# Fitting a nanobody to a response regulator

The nanobody covers a largely nonpolar helix face, edged with polar side chains, and a neighbouring loop on its target, a response regulator from Falsiroseomonas. All structures and binding effects here are computed predictions rather than experimental measurements.

Target sequence: MQARRQSAPEVFRLDITAPPQRPARAERRPRHDEHPARTVLVVEDETLSAMAMAETLEQSGFHVSGMAGSETEALQLAAAAPPAFAVVDIKLGHGGNGLNVGRVLTQRGVTVLYASAYGPGFRQEMEDSGGRACLQKPFAVADLPGALEALEQLGRGQAPRAWPPGFHLFVD

Starting nanobody: QLQLVESGGGLVQAGGSLRLSCTASGSTIVIGWFRQGPGKEREFVAYIGRSNGSTYYADSVKGRFTISRDNAKNTLYLQMNSLKSEDTAVYYCAAQDRNNIDADVWGKGTRVTVSS

Predicted complex (target, then binder):
């Protein structure tokens, strides 16, 4: 994994100019899935946070298929290139609601991890949307790959070997 | 505590060039340039990834601006060519706090004025 590309993913396009948005941009694992394995959509309206998530995930063997800052953009990117996973911030700018994104993505077979400041008092809403888990804020961005690896292991019918602090699984 | 210090702003004629610098007091995962024009919200300009050197640019500056990084000096650069009046802004260096996904560190900014 030292040098990375190319077969050739992928330049992703984001609306950077208003509201604050993420750059458009952009591996290597053979898997037989309806969604390409280890692909992740990042849904986060704060530009530096989204970029830090994407950089960290790419370094850990995930491929970030897009970065979206709004409900509309997230759904458009997911339809164009369906991901295996999505990391979805519950609070999106301009009154956007990450639960709406998570609900639609779950219906499309995407495994959704929420990023949430809301703790246990909001758990039912996240579960009702179909999300699999949340990572409770504040968290170090370095913990994000471990959360997705836990979900990946559960999706294979395996017990996760570890998960980060603040990870809360919703089912079984 | 991470600190970011920008320099290199000034007055330049349209069509001209200017190079901004940002020195970081510590390591960062993501660092980049933002700007705020008069009466406008702060907007993304460019960023460079810490480990792989991938670069990303706002559409409004693509092809005119180049971001680069000198890891030995902990310094980020923005080379701005073919400047336009709409590039007039306070330019900020910013980095994401590696221990809290919601926290950012910002420099004080450096002013760039592009005269017609």
């Amino acid at each position: 994994m030292q040098a990375r590309r190319q077969s050739a993913p992928e330049v992703f396009r984001l609306d950077i100019t208003a509201p604050p948005q993420r750059p458009a941009r952009a591996e290597r694992r053979p898997r037989h899935d309806e969604h390409p394995a280890r692909t992740v959509l990042v849904v986060e309206d704060e530009t530096l946070s989204a970029m830090a998530m994407a950089e960290t995930l790419e370094q850990s063997g995930f491929h970030v298929s897009g970065m979206a800052g709004s409900e509309t953009e997230a759904l458009q990117l997911a339809a164009a290139a369906p991901p295996a996973f999505a990391v979805v911030d519950i609070k999106l700018g301009h009154g956007g609601n990450g639960l709406n994104v998570g609900r639609v993505l779950t219906q499309r077979g995407v495994t959704v991890l929420y990023a949430s400041a809301y703790g246990p008092g909001f758990r039912q809403e996240m579960e009702d949307s179909g999300g699999r888990a949340c990572l409770q804020k504040p968290f170090a961005v370095a913990d994000l790959p471990g959360a997705l690896e836990a979900l990946e292991q559960l999706g294979r019918g395996q017990a996760p070997r570890a998960w980060p602090p603040g990870f809360h699984l919703f089912v079984d | 505590q991470l600190q970011l210090v920008e320099s290199g702003g000034g007055l330049v004629q349209a069509g001209g060039s200017l190079r901004l610098s940002c020195t970081a007091s510590g390591s960062t995962i993501v660092i980049g340039w933002f700007r705020q024009g008069p009466g406008k919200e702060r907007e993304f300009v460019a960023y460079i990834g810490r480990s792989n050197g991938s670069t990303y640019y706002a559409d409004s500056v693509k092809g005119r601006f180049t971001i680069s990084r000198d890891n030995a000096k902990n310094t980020l650069y923005l080379q701005m060519n073919s400047l336009k009046s709409e590039d007039t802004a306070v330019y900020y260096c910013a980095a994401q706090d590696r221990n809290n996904i919601d926290a950012d560190v910002w420099g004080k900014g450096t002013r760039v004025t592009v005269s017609s």

Numbering runs sequentially along each chain, not by an antibody scheme. Each round makes substitutions in the parent sequence, the best binder so far, and they carry forward only where stated.

## Round 1

Q: What does V30T do to binding?

A: Computed binding goes down sharply. Binder V30 rests against target M51, A52 and E55, whereas the threonine variant cannot be placed reliably. Swapping a methyl for a hydroxyl probably puts a polar group where the helix favors a nonpolar one.

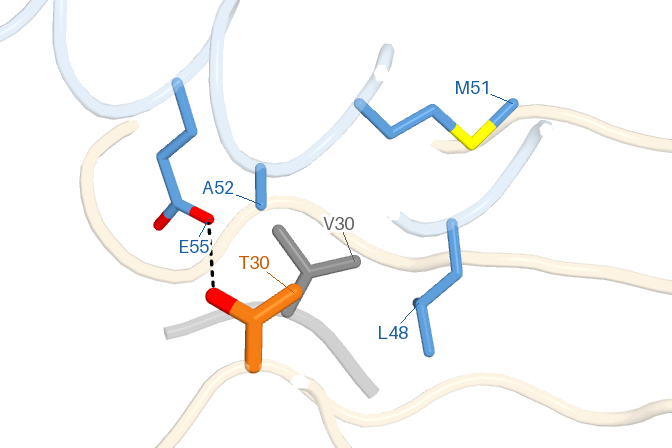
V30T near target L48, M51, A52 and E55, with the old side chain gray, the new one orange and target residues blue. These views use one predicted model apiece and draw its polar contacts as dashes; the text counts only contacts that most of the models share.

## Round 2

Q: How does Y56T/D104T fare?

A: Computed binding holds about level. Binder position 56 has no steady contact either way. T104 removes a negative charge near target E46 but only grazes target L48, which D104 lay against. In the shifted pose, binder Q96 gains hydrogen bonds to target S49 while binder F44 leaves target M51, so gains and losses may cancel.

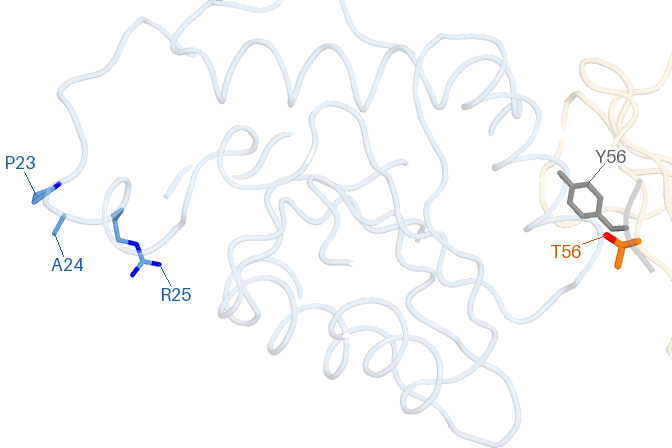
Y56T with target P23, A24 and R25.

## Round 3

Q: What follows from R98P?

A: Computed binding goes up, and P98 enters the parent sequence. The pose shifts, but both residues make the same backbone hydrogen bond with target V141, so contacts do not explain the gain. Proline may stiffen the loop in a suitable shape.

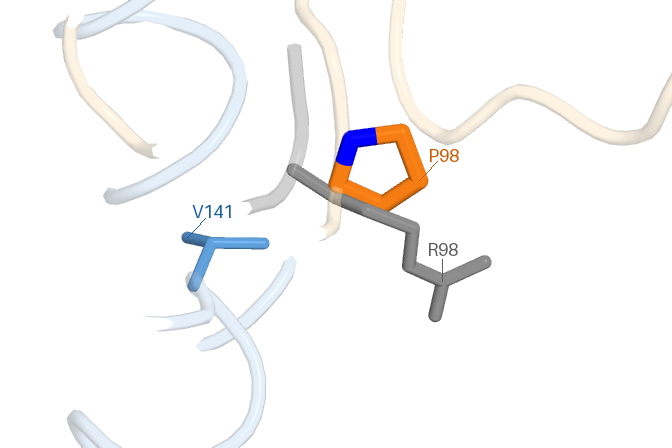
R98P with target V141, the old binder laid onto the new pose.

## Round 4

Q: What happens with I29L/D102Q?

A: The pair sends computed binding far down. In the parent sequence, I29 touches target E55, and D102 forms a salt bridge with target K137 despite nearby target acids E44 and D89. The variant has no dependable pose. Losing the bridge is a plausible cause, but neither substitution is tested alone.

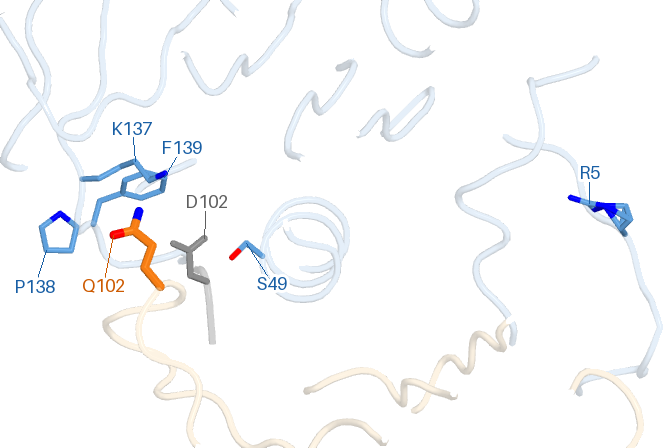
D102Q with target R5, S49, K137, P138 and F139.

## Round 5

Q: How does binding respond to I29F/D104H?

A: Computed binding goes up, and both substitutions are kept. The larger F29 trades target E55 for nonpolar target A52 and V141. H104 stays against target L48 without placing a like charge beside target E46. Better packing, less repulsion or both could be responsible.

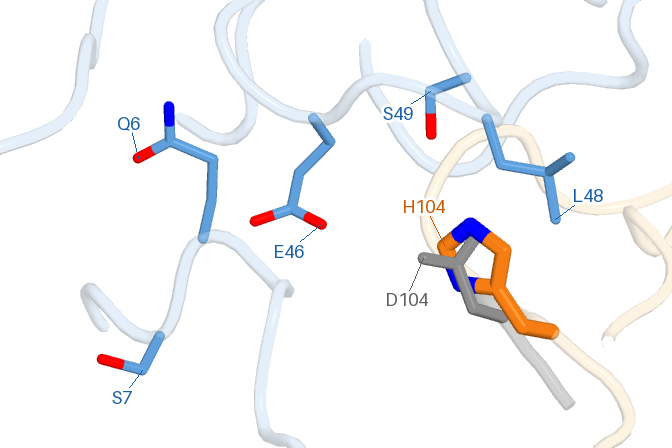
D104H with target Q6, S7, E46, L48 and S49.

## Round 6

Q: What is the effect of I101V?

A: It takes computed binding down. Binder I101 nestles among target S49, M53, K137, F139 and V141. Valine, one carbon smaller, keeps the backbone hydrogen bonds but loses the packing against target S49, suggesting that it underfills this pocket.

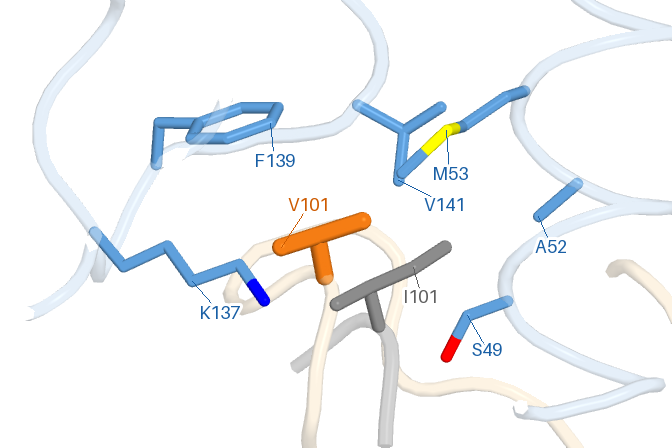
I101V with target S49, A52, M53, K137, F139 and V141.

## Round 7

Q: What does Q96N/I101V do?

A: Computed binding goes down. The shorter N96 holds target L48 but loses target A52, while V101 stops packing against target S49 and V141. Binder F29 and V30 also lose contacts. Since I101V is unfavorable alone, the share due to Q96N is unclear.

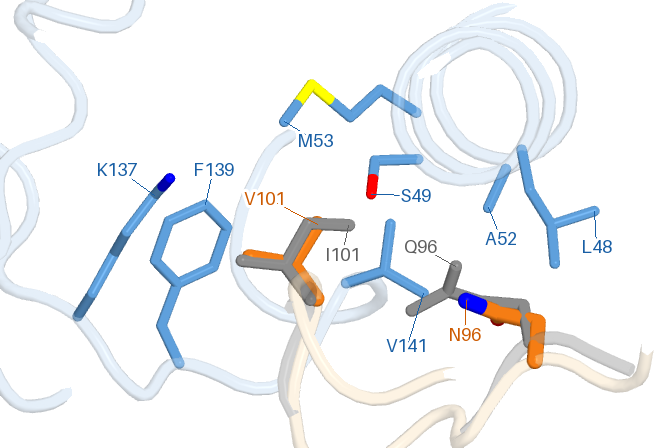
Q96N/I101V with target L48, S49, A52, M53, K137, F139 and V141.

## Round 8

Q: How does N52S/Q96V compare with the parent sequence?

A: Here computed binding goes down. V96 meets target L48 and A52 as glutamine does, and S52 brushes target E55 and Q59, where N52 has no steady partner. The pose shifts, costing binder V30, Y56 and I101 some packing, which may explain the decline.

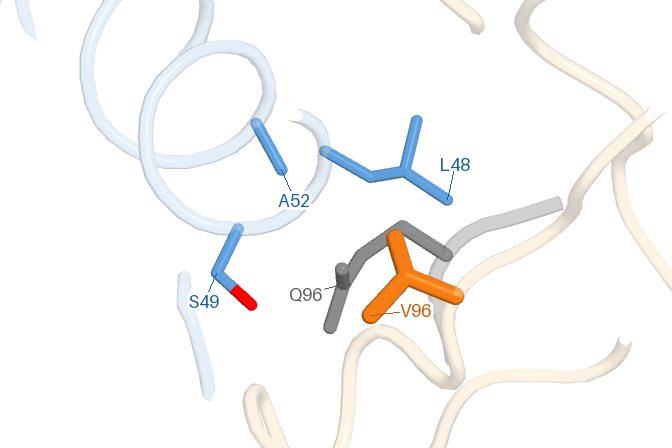
Q96V with target L48, S49 and A52.

## Round 9

Q: What comes of S51T/N52S?

A: Computed binding moves down. T51 keeps the hydrogen bond to target Q59 but loses the backbone one to target E55, and binder F29 leaves target A52. A new hydrogen bond from S52 to target E55 apparently does not compensate.

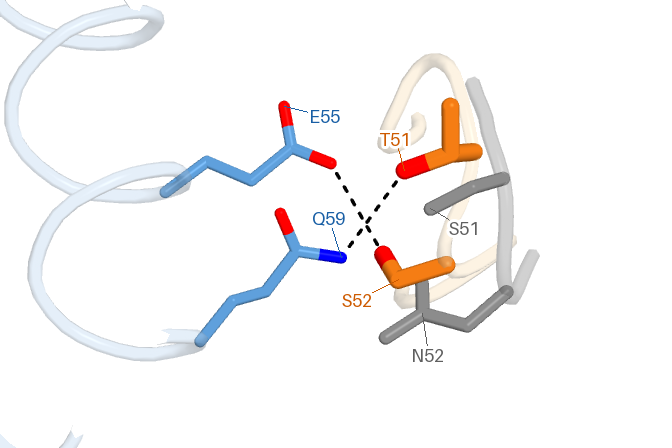
S51T/N52S with target E55 and Q59, the old binder laid onto the new pose.

## Round 10

Q: Where does R50K/I101L lead?

A: Down goes computed binding. K50 preserves the backbone hydrogen bond to target E55, but L101 loses target K137 and binder V30 slips off target L48. Leucine's different branching may suit the pocket less well, though the lysine could also contribute.

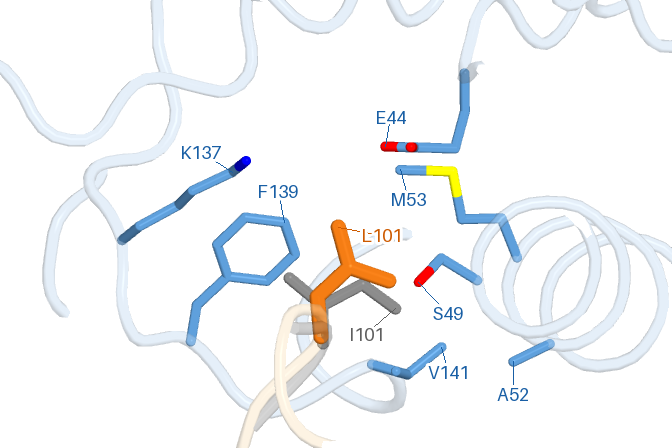
I101L with target E44, S49, A52, M53, K137, F139 and V141.

## Round 11

Q: What happens with F29L/S51R?

A: Together they bring computed binding down. L29 still reaches target A52 and V141. R51 merely leans on target Q59, giving up serine's hydrogen bonds to target E55 and Q59. That loss is a likely factor, although the smaller L29 may matter too.

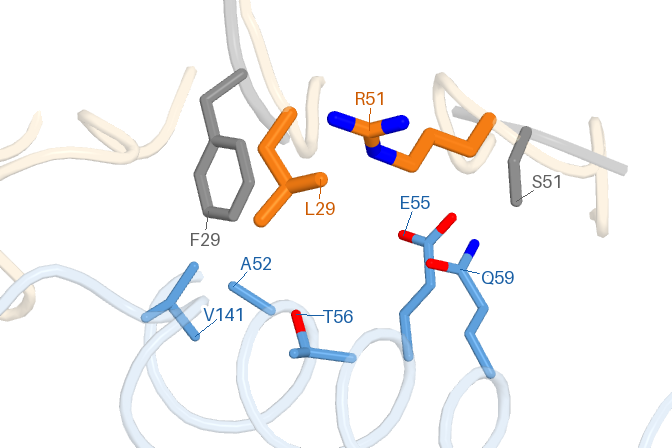
F29L/S51R with target A52, E55, T56, Q59 and V141, the old binder laid onto the new pose.

## Round 12

Q: How does T28V fare?

A: Computed binding is essentially unchanged. Although the pose shifts, neither threonine nor valine makes lasting contact with the target, which probably explains the tolerance.

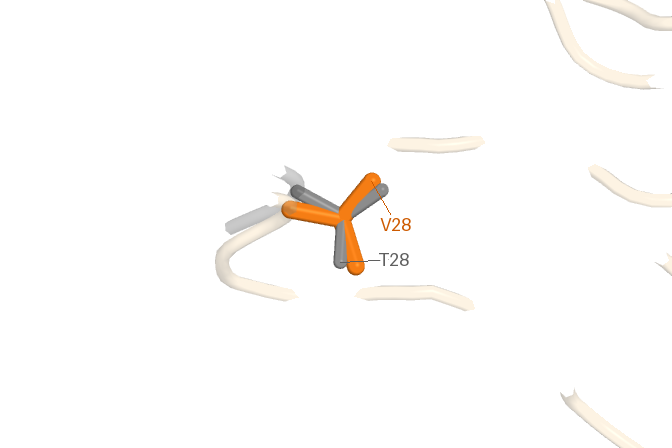
T28V, the old binder laid onto the new pose, with no target residue close enough to draw.

## Round 13

Q: What follows from F29L/N99D?

A: Computed binding goes down. Where F29 sits against target A52 and V141, L29 only skims target E55 and V141. Binder position 99 stays at the fringe of target F139 and A140. Lost aromatic packing may be the cause, but the added charge cannot be excluded.

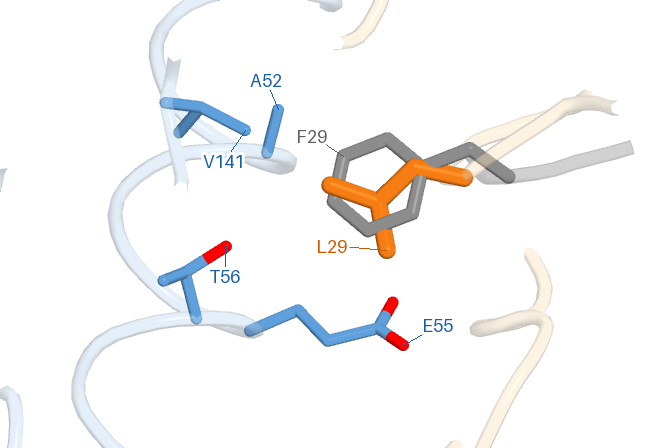
F29L with target A52, E55, T56 and V141.

## Round 14

Q: What is the effect of I101E?

A: Computed binding goes down steeply. Glutamate keeps the backbone hydrogen bonds and gains a salt bridge with target K137, but lies close to target E44 and D89. Binder F29 also loses its packing. Repulsion and the cost of burying a charge probably outweigh the new bridge.

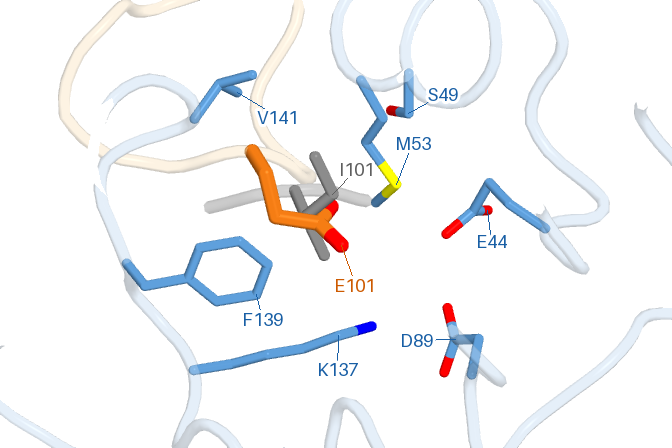
I101E with target E44, S49, M53, D89, K137, F139 and V141, the old binder laid onto the new pose.

## Round 15

Q: What does N100P do?

A: It drives computed binding far down. Both residues lie against target P138, so the local contact offers no explanation. Proline may distort the backbone just before binder I101. As the pose shifts, binder V30 leaves target L48 for target M51, which binder Y56 no longer touches.

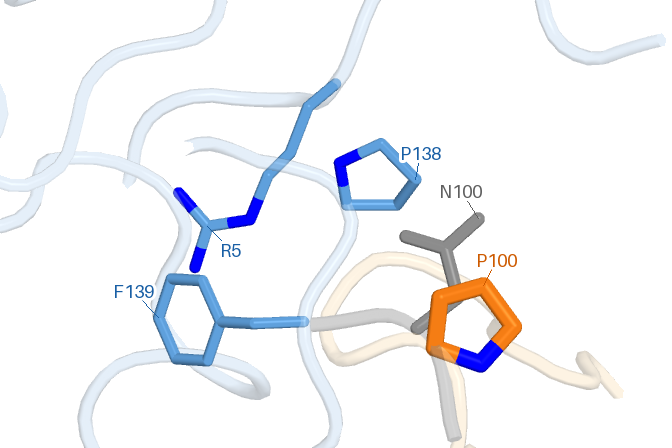
N100P with target R5, P138 and F139.

## Round 16

Q: How does binding respond to G49S/N52S?

A: Computed binding goes up, and both substitutions are kept. Binder G49 hardly reaches target E55, but the serine replacing it forms a hydrogen bond there, and binder F29 and V30 also settle against that glutamate. Binder position 52 has no steady contact before or after. This points to G49S, though no variant isolates it.

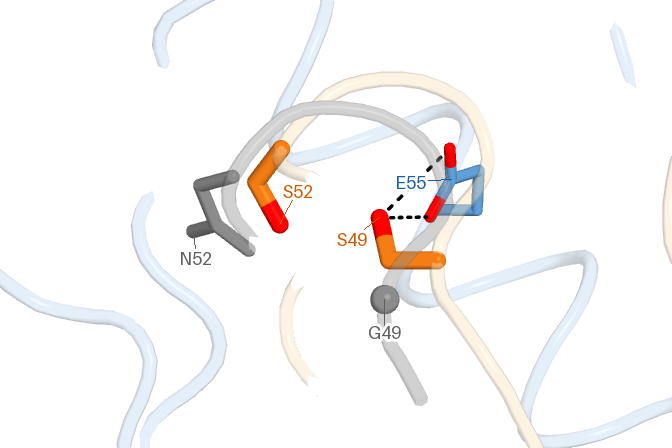
G49S/N52S with target E55.

## What this target wants

The best design carries I29F/G49S/N52S/R98P/D104H. Its computed binding is far above that of the start, and its interface is confidently predicted.

Final nanobody: QLQLVESGGGLVQAGGSLRLSCTASGSTFVIGWFRQGPGKEREFVAYISRSSGSTYYADSVKGRFTISRDNAKNTLYLQMNSLKSEDTAVYYCAAQDPNNIDAHVWGKGTRVTVSS

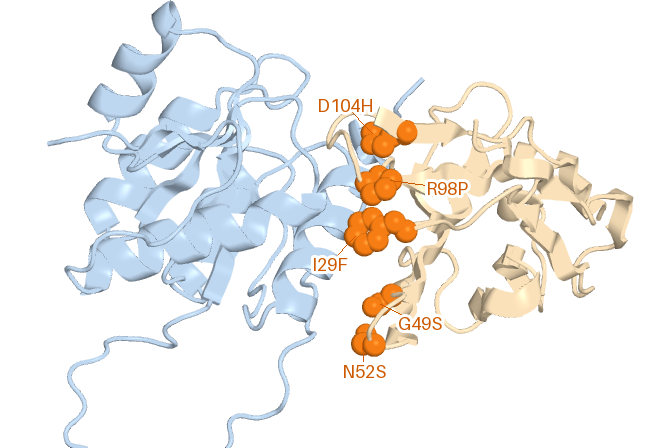
The final complex, target pale blue and binder pale orange, with side chains that differ from the start as orange spheres.

The predictions favor a nonpolar core: binder I101 in the pocket by target M53, F139 and V141, binder V30 on the helix, and binder F29 across target A52 and V141. Around it, they favor serines at binder positions 49 and 51 hydrogen bonding to target E55, proline at binder position 98, and binder D102 paired with target K137. Binder Q96 and H104 add contacts along the helix. Of these preferences, only those at positions 30, 98 and 101 rest on single substitutions.

The predictions argue against a polar side chain at binder position 30, a smaller or acidic one at 101, and proline at 100. More tentatively, they discourage added bulk at binder position 51 and an acid at 104, beside target E46.